Interviewer: The target is a DUF4404 family protein from Bacteroidota: MDALDLSRRLKVLRRTVEMLQTELRHGHMDDELVRRIDTQLEDGIATDPRSAGLRTQVDVLRESTLTPRPELLRDAIRACDKLKDAIEGVVSALR

The starting nanobody, numbered sequentially along its chain, is: QLQLVESGGGLVQAGGSLRLSCTASGFISYMGWFRQGPGKEREFVASISGSRDRTNYADSVKGRFTISRDNAKNTLYLQMNSLKSEDTAVYYCAAKFLSASRSRSDPSQYSYWGKGTRVTVSS

Here is the predicted structure of the unmutated complex.
């Protein structure tokens, strides 16, 4: 996969993470958006070595989605921010 | 697409040891081992988080099996010690990224599966 294709896929992923974060701010853990993020990761992103740096932030988001408590929604919102930052870092490095 | 390949299975005498490996074709956030014995349903063995700080084991293997991973190599390991005849099974590597479910031990929550590696423990 060339760098332009990976960058495009990463931008789509970032948008989906933003959508999930928006739902979390309204108190809703949107399972469809979680599954969409999984599909996007498996479709070329997770298998590209240039995306390996996302692993830590994907794991943090996963841990935040395992416990449906109000105090953990704030942690999930923060995890979305960190993952978006990591995505932007990878996209910037591809330029 | 993401692929998982197990290796290290074989025939071993009771009391012996084996080390299973599973190589992934990319990064994966959460990984585990499952097994299916003759005439039985697939059962949970062990799981490990991407940060390696959260491990879980089935009660039947605690103290005998150790799960570990090498993130630089995208490889998951299962060290099996003090093997018993009831450990005879096909062992499967499994993986997922995110989950709306809290169940770590439910095979339906894992999206990616290897083909399995056979372990036979003889008396």
């Amino acid at each position: 996969m060339d760098a332009l294709d990976l960058s495009r896929r990463l931008k789509v992923l970032r948008r989906t993470v933003e959508m999930l974060q928006t739902e979390l701010r309204h108190g809703h853990m949107d399972d469809e958006l979680v599954r969409r993020i999984d599909t996007q990761l498996e479709d070329g992103i997770a298998t590209d070595p240039r995306s390996a740096g996302l692993r830590t932030q994907v794991d943090v988001l996963r841990e935040s989605t395992l416990t449906p408590r109000p105090e953990l929604l704030r942690d999930a919102i923060r995890a979305c921010d960190k993952l978006k930052d990591a995505i932007e870092g990878v996209v910037s490095a591809l330029r | 697409q993401l692929q998982l390949v197990e290796s290290g299975g074989g025939l071993v005498q009771a009391g012996g040891s084996l080390r299973l490996s599973c190589t992934a074709s990319g990064f994966i956030s959460y990984m585990g081992w499952f097994r299916q014995g003759p005439g039985k349903e697939r059962e949970f063995v062990a799981s490990i988080s991407g940060s390696r700080d959260r491990t879980n084991y089935a009660d039947s293997v605690k103290g005998r099996f150790t799960i570990s991973r090498d993130n630089a190599k995208n490889t998951l390991y299962l060290q099996m010690n003090s093997l018993k005849s009831e450990d005879t099974a096909v062992y499967y590597c499994a993986a997922k990224f995110l989950s709306a479910s809290r169940s770590r031990s439910d095979p339906s929550q894992y999206s990616y599966w290897g083909k399995g590696t056979r372990v036979t423990v003889s008396s």

Where do they meet?

Designer: Along target helices spanning roughly D31 to L66, and the loop between them. Every structure and binding effect here is computed and would need experiments to confirm it. Edited residues are always the binder's, and their contact partners the target's.

Interviewer: S99 makes a backbone hydrogen bond with target T65. If I introduce S99→G, does predicted binding go down?

Designer: No, it holds about steady. Glycine only grazes V34, D38 and T65, so the bond seems dispensable. The starting design remains the reference, our best so far.

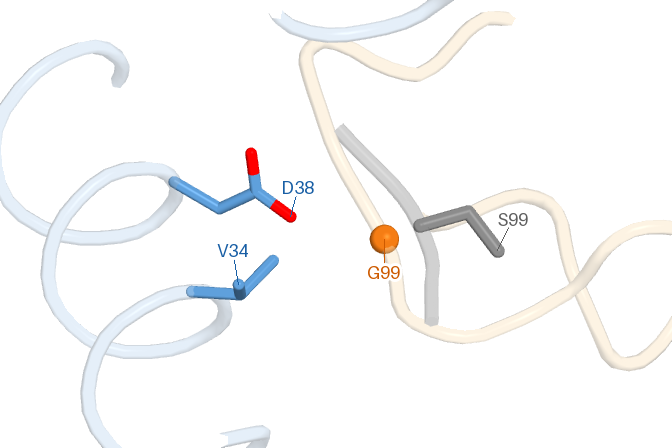
S99→G near target V34 and D38, with the old side chain gray, the new orange and target residues blue. Dashes in these pictures mark polar contacts in a single prediction; the text counts only contacts that most of the models share.

Interviewer: L98 nestles against target V34, I37, D38, L61 and R62, its backbone bonding to D38. How does binding shift with L98→K?

Designer: Sharply downward in the prediction, with no reliable pose. Burying a charge in that largely hydrophobic patch is probably costly.

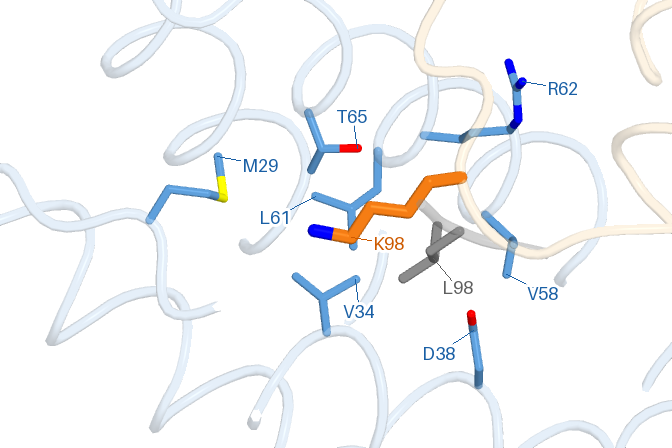
L98→K overlaid on the earlier pose, among target V34, D38, L61 and R62.

Interviewer: S49 brushes target D59 and E63. Judge S49→K: does predicted binding drop?

Designer: Yes, it drops. Lysine might seem suited to those acids, but without a dependable pose, contacts can't explain the loss.

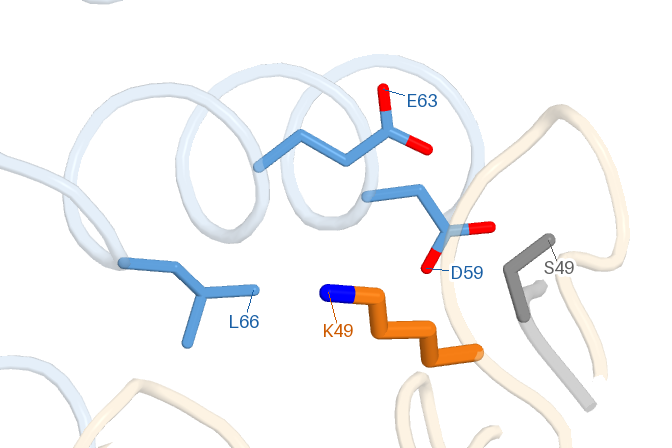
S49→K near target D59, E63 and L66.

Interviewer: Back to binder L98, between target V34 and L61. Which direction does modelled binding move with L98→Y?

Designer: Steeply downward, leaving the pose uncertain. The patch may lack room for a ring with a polar tip.

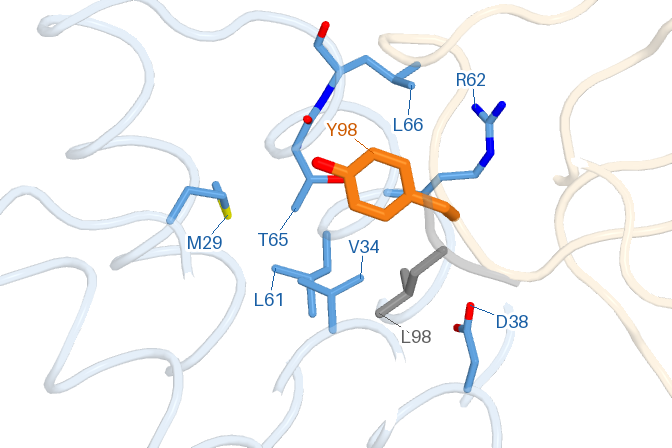
L98→Y overlaid on the earlier pose, among target V34, L61 and R62.

Interviewer: S29 touches target V58 and D59, Y30 meets R62, S101 grazes L66, and Y112 hydrogen-bonds to E42. How would you classify S29→I + Y30→D + S101→I + Y112→N?

Designer: Predicted neutral. I29 adds contact with R62, N112 keeps the E42 bond, and I101 finds no lasting partner. D30 forms a salt bridge with R62 but approaches acidic D59 and E63, while binder R104 nears R62. Attraction and repulsion may cancel.

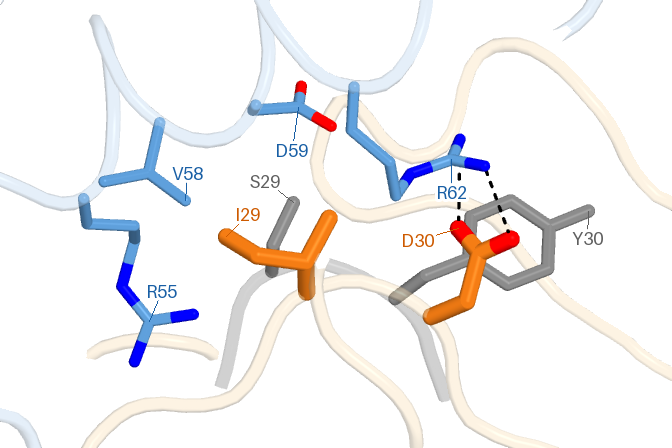
S29→I + Y30→D near target R55, V58, D59 and R62.

Interviewer: F97 rests against target L41, E42, A46 and V58. I28 brushes R55, S51 brushes D59, and S99 bonds to T65. With I28→P + S51→D + F97→L + S99→D, does predicted binding go down?

Designer: Yes, greatly, and no clear pose emerges. Losing the ring or adding acids near an acidic surface could be responsible.

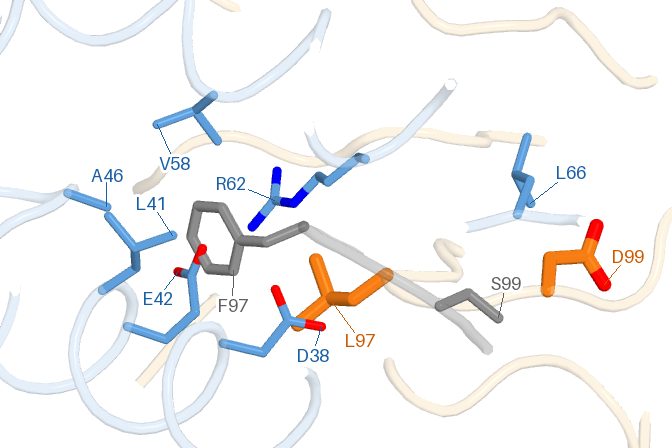
F97→L + S99→D near target D38, L41, E42 and V58.

Interviewer: F27 lies against target A46, S51, L54, R55 and V58, bonding backbone to backbone with A46. I28 skims R55, L98 fills its patch, and Y112 bonds to E42. How does binding shift with F27→G + I28→V + L98→I + Y112→D?

Designer: Far downward, as computed, without a trustworthy pose. Lost hydrophobic packing and an acid facing E42 are plausible causes.

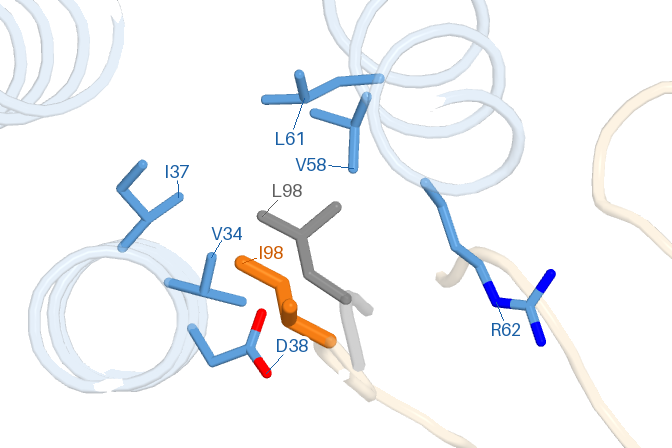
L98→I overlaid on the earlier pose, among target V34, I37 and L61.

Interviewer: R54 forms a salt bridge with target E63, R102 bonds to L66's backbone, S101 grazes L66, and F27 lies against A46. Judge F27→N + R54→N + S101→G + R102→H: does predicted binding drop?

Designer: Yes, heavily, and the pose is unresolved. Several contacts are at stake together, so no single edit takes the blame.

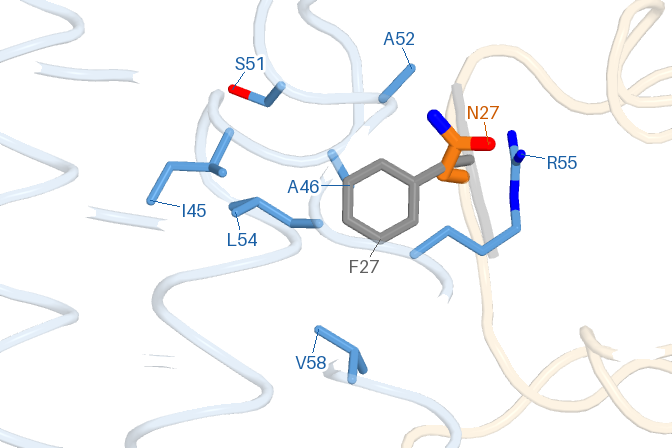
F27→N overlaid on the earlier pose, among target A46, L54, R55 and V58.

Interviewer: G26 skims target A46 and T47, I28 skims R55, and Y30 and L98 both meet R62. Which way does modelled binding move with G26→W + I28→A + Y30→E + L98→Y?

Designer: Far downward, with no settled pose. L98→Y does that alone, so it may suffice here.

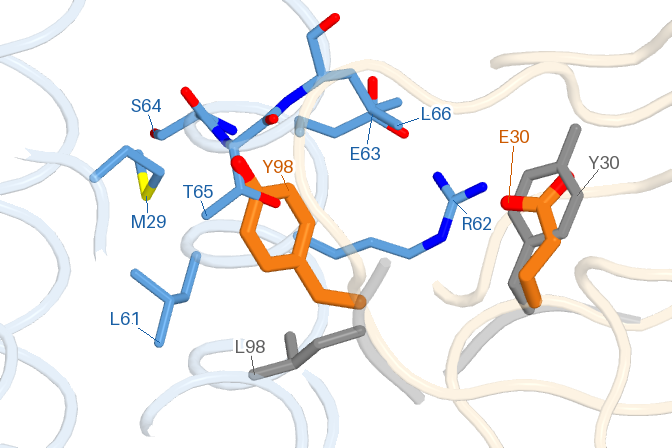
L98→Y + Y30→E overlaid on the earlier pose, near target L61, R62 and E63.

Interviewer: G26, I28 and S101 touch the target lightly, while R54 pairs with E63. Classify the mutant G26→Y + I28→V + R54→N + S101→G.

Designer: Predicted to be strongly affinity-reducing, with no reliable pose. Losing the salt bridge or crowding the target loop might explain it.

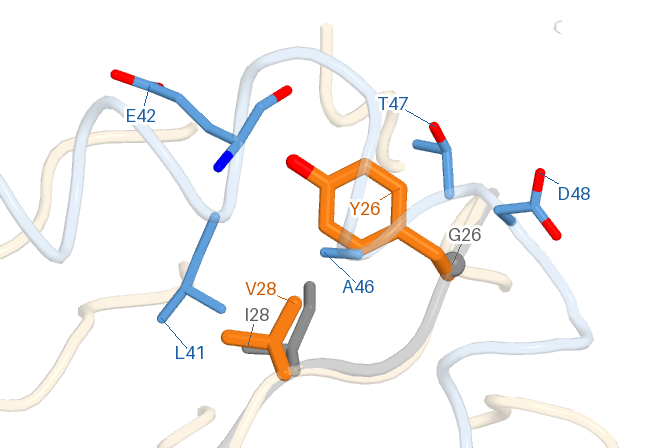
G26→Y + I28→V overlaid on the earlier pose, near target A46, T47 and D48.

Interviewer: D53 has no lasting partner, K96 brushes target R62, S99 bonds to T65, and R104 brushes L66. If I introduce D53→G + K96→G + S99→G + R104→Y, does predicted binding go down?

Designer: No, it goes up, and this becomes the reference. G99's backbone bonds to D38, the other new residues make no steady contact, and binder Y112 loses its E42 hydrogen bond. Less positive charge near R62 may help, though no edit is isolated as the cause.

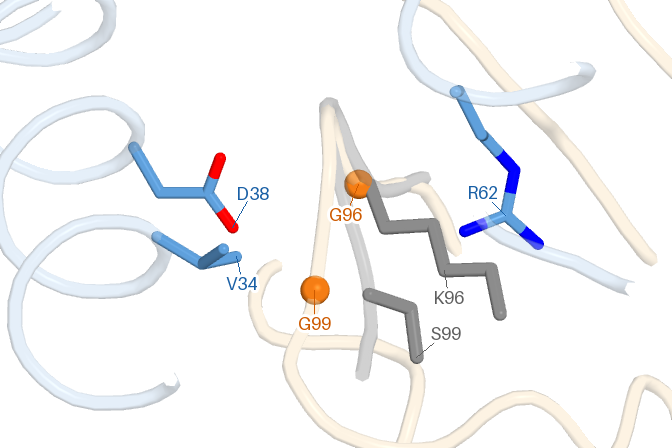
S99→G + K96→G near target V34, D38 and R62.

Interviewer: Q109 just reaches target R62. How does computed binding shift with Q109→Y?

Designer: Downward. Tyrosine finds no stable partner, and binder F97 and R102 lose packing against E42 and L66 respectively, suggesting the binding loop is disturbed.

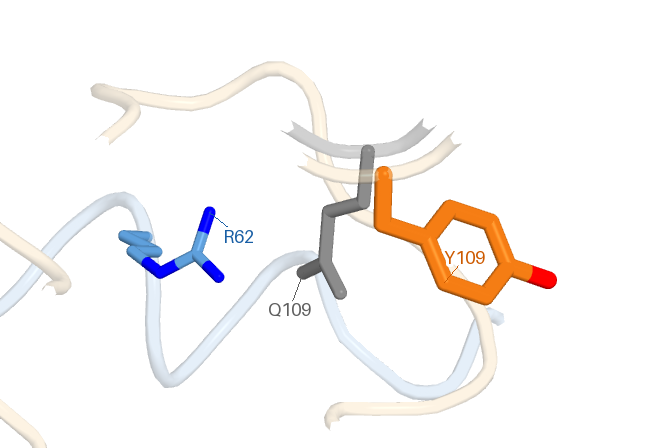
Q109→Y near target R62.

Interviewer: G99's backbone bonds to target D38. Judge the reversal G99→S: does predicted binding drop?

Designer: No, it holds about steady. Serine keeps that bond and adds another to D38, apparently worth little. Glycine stays.

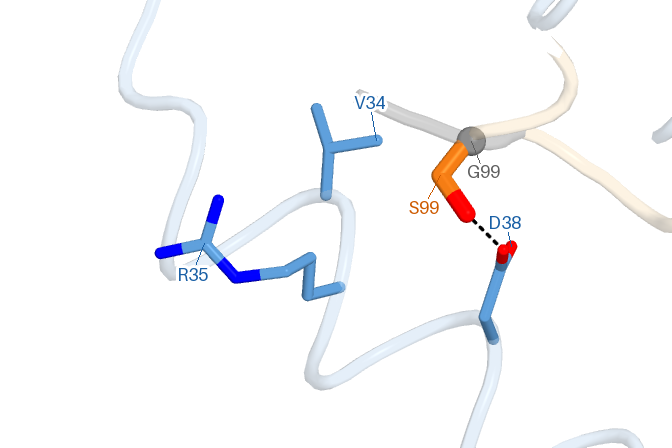
G99→S near target V34, R35 and D38.

Interviewer: F27 and L98 occupy their patches, S51's backbone now bonds to target D59, and Y112 leans on E42. Which direction does modelled binding move with F27→G + S51→K + L98→F + Y112→H?

Designer: Sharply downward, without a credible pose. Emptying one hydrophobic patch while overfilling another is a possible reason.

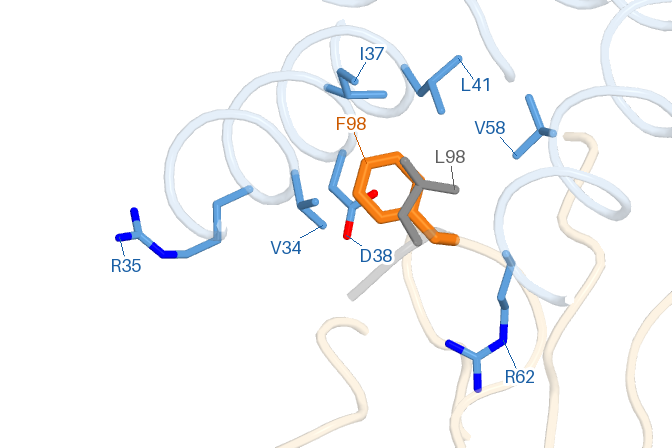
L98→F overlaid on the earlier pose, among target V34, I37, D38 and R62.

Interviewer: S29 and S49 now hydrogen-bond to target D59 and E63 respectively, Y30 meets R62, and A100 has no steady partner. Classify S29→R + Y30→F + S49→M + A100→R.

Designer: Strongly affinity-reducing in the prediction, with the pose undetermined. Long side chains may not fit where those serines sit, consistent with S49→K.

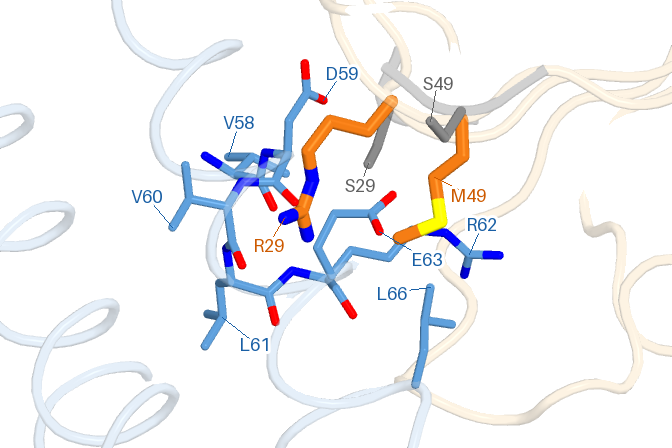
S29→R + S49→M overlaid on the earlier pose, near target D59, R62 and E63.

Interviewer: R102 lies against target T65 and L66, bonding to T65's backbone. With R102→S, does predicted binding go down?

Designer: No, it rises, giving a new reference. Serine keeps only the L66 contact. The contacts don't explain the gain, though a short side chain may cost less to immobilize.

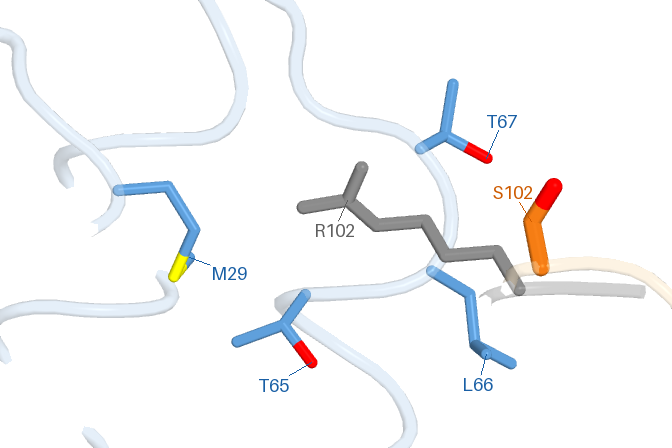
R102→S near target M29, T65, L66 and T67.

Interviewer: R52 makes no lasting target contact. How does computed binding shift with R52→G?

Designer: Upward, so this becomes the reference. Glycine has no steady partner either, but binder G50 gains a backbone bond to R55, while binder S51 loses packing against D59. Added flexibility may let the loop settle differently.

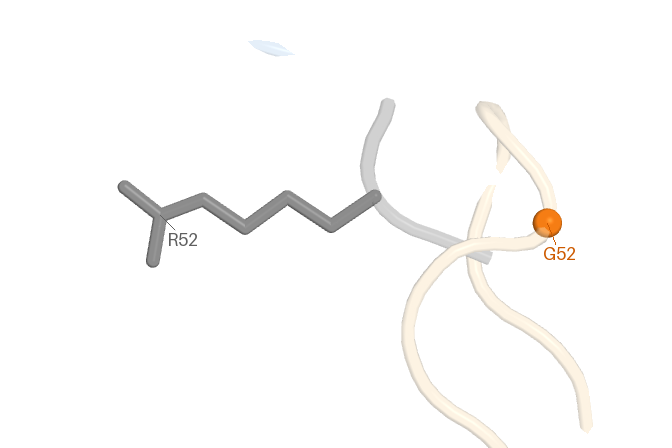
R52→G with the old binder overlaid on the new pose and no target residue close enough to draw.

Interviewer: I28 grazes target R55, F97 spans D38, L41, E42, A46 and V58, L98 fills its patch, and Y104 has no steady partner. Which way does predicted binding move with I28→Y + F97→Q + L98→E + Y104→E?

Designer: Far downward, with no dependable pose. Polar replacements at 97 and 98 probably undo the hydrophobic packing, though the other edits may contribute.

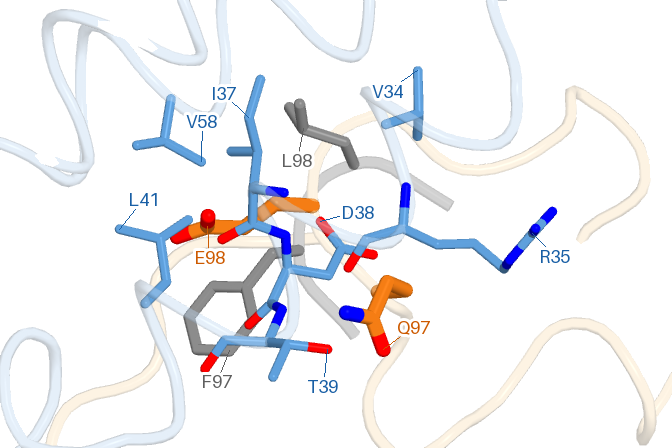
L98→E + F97→Q overlaid on the earlier pose, among target V34, I37, D38 and L41.

Interviewer: Which design is best overall?

Designer: The one carrying R52→G + D53→G + K96→G + S99→G + R102→S + R104→Y, predicted to bind far better than the start, with a confidently modelled interface: QLQLVESGGGLVQAGGSLRLSCTASGFISYMGWFRQGPGKEREFVASISGSGGRTNYADSVKGRFTISRDNAKNTLYLQMNSLKSEDTAVYYCAAGFLGASSSYSDPSQYSYWGKGTRVTVSS

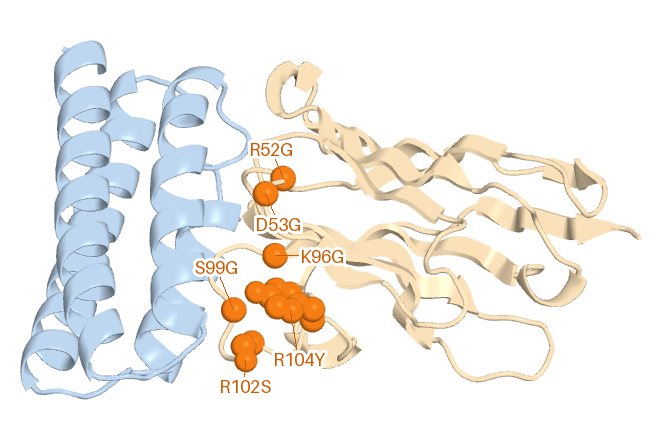
The final complex, with the target pale blue, the binder pale orange and side chains that differ from the start as orange spheres.

Interviewer: What does this target want from a binder?

Designer: The predictions favor a hydrophobic center: binder F27 against target A46, L54 and V58, F97 against L41 and V58, and L98 among V34, I37 and L61. Leucine at 98 has the most direct support, since the phenylalanines change only alongside other residues.

Around that center, the favored design pairs binder S29 with D59 and R54 with E63, and makes backbone bonds to target D38, A46, R55 and R62. Small residues are preferred to arginine at binder 52 and 102, while 99 accepts glycine or serine. The predictions argue against charge or bulky rings at 98, long side chains at 49, tyrosine at 109, and assuming that an extra hydrogen bond means tighter binding.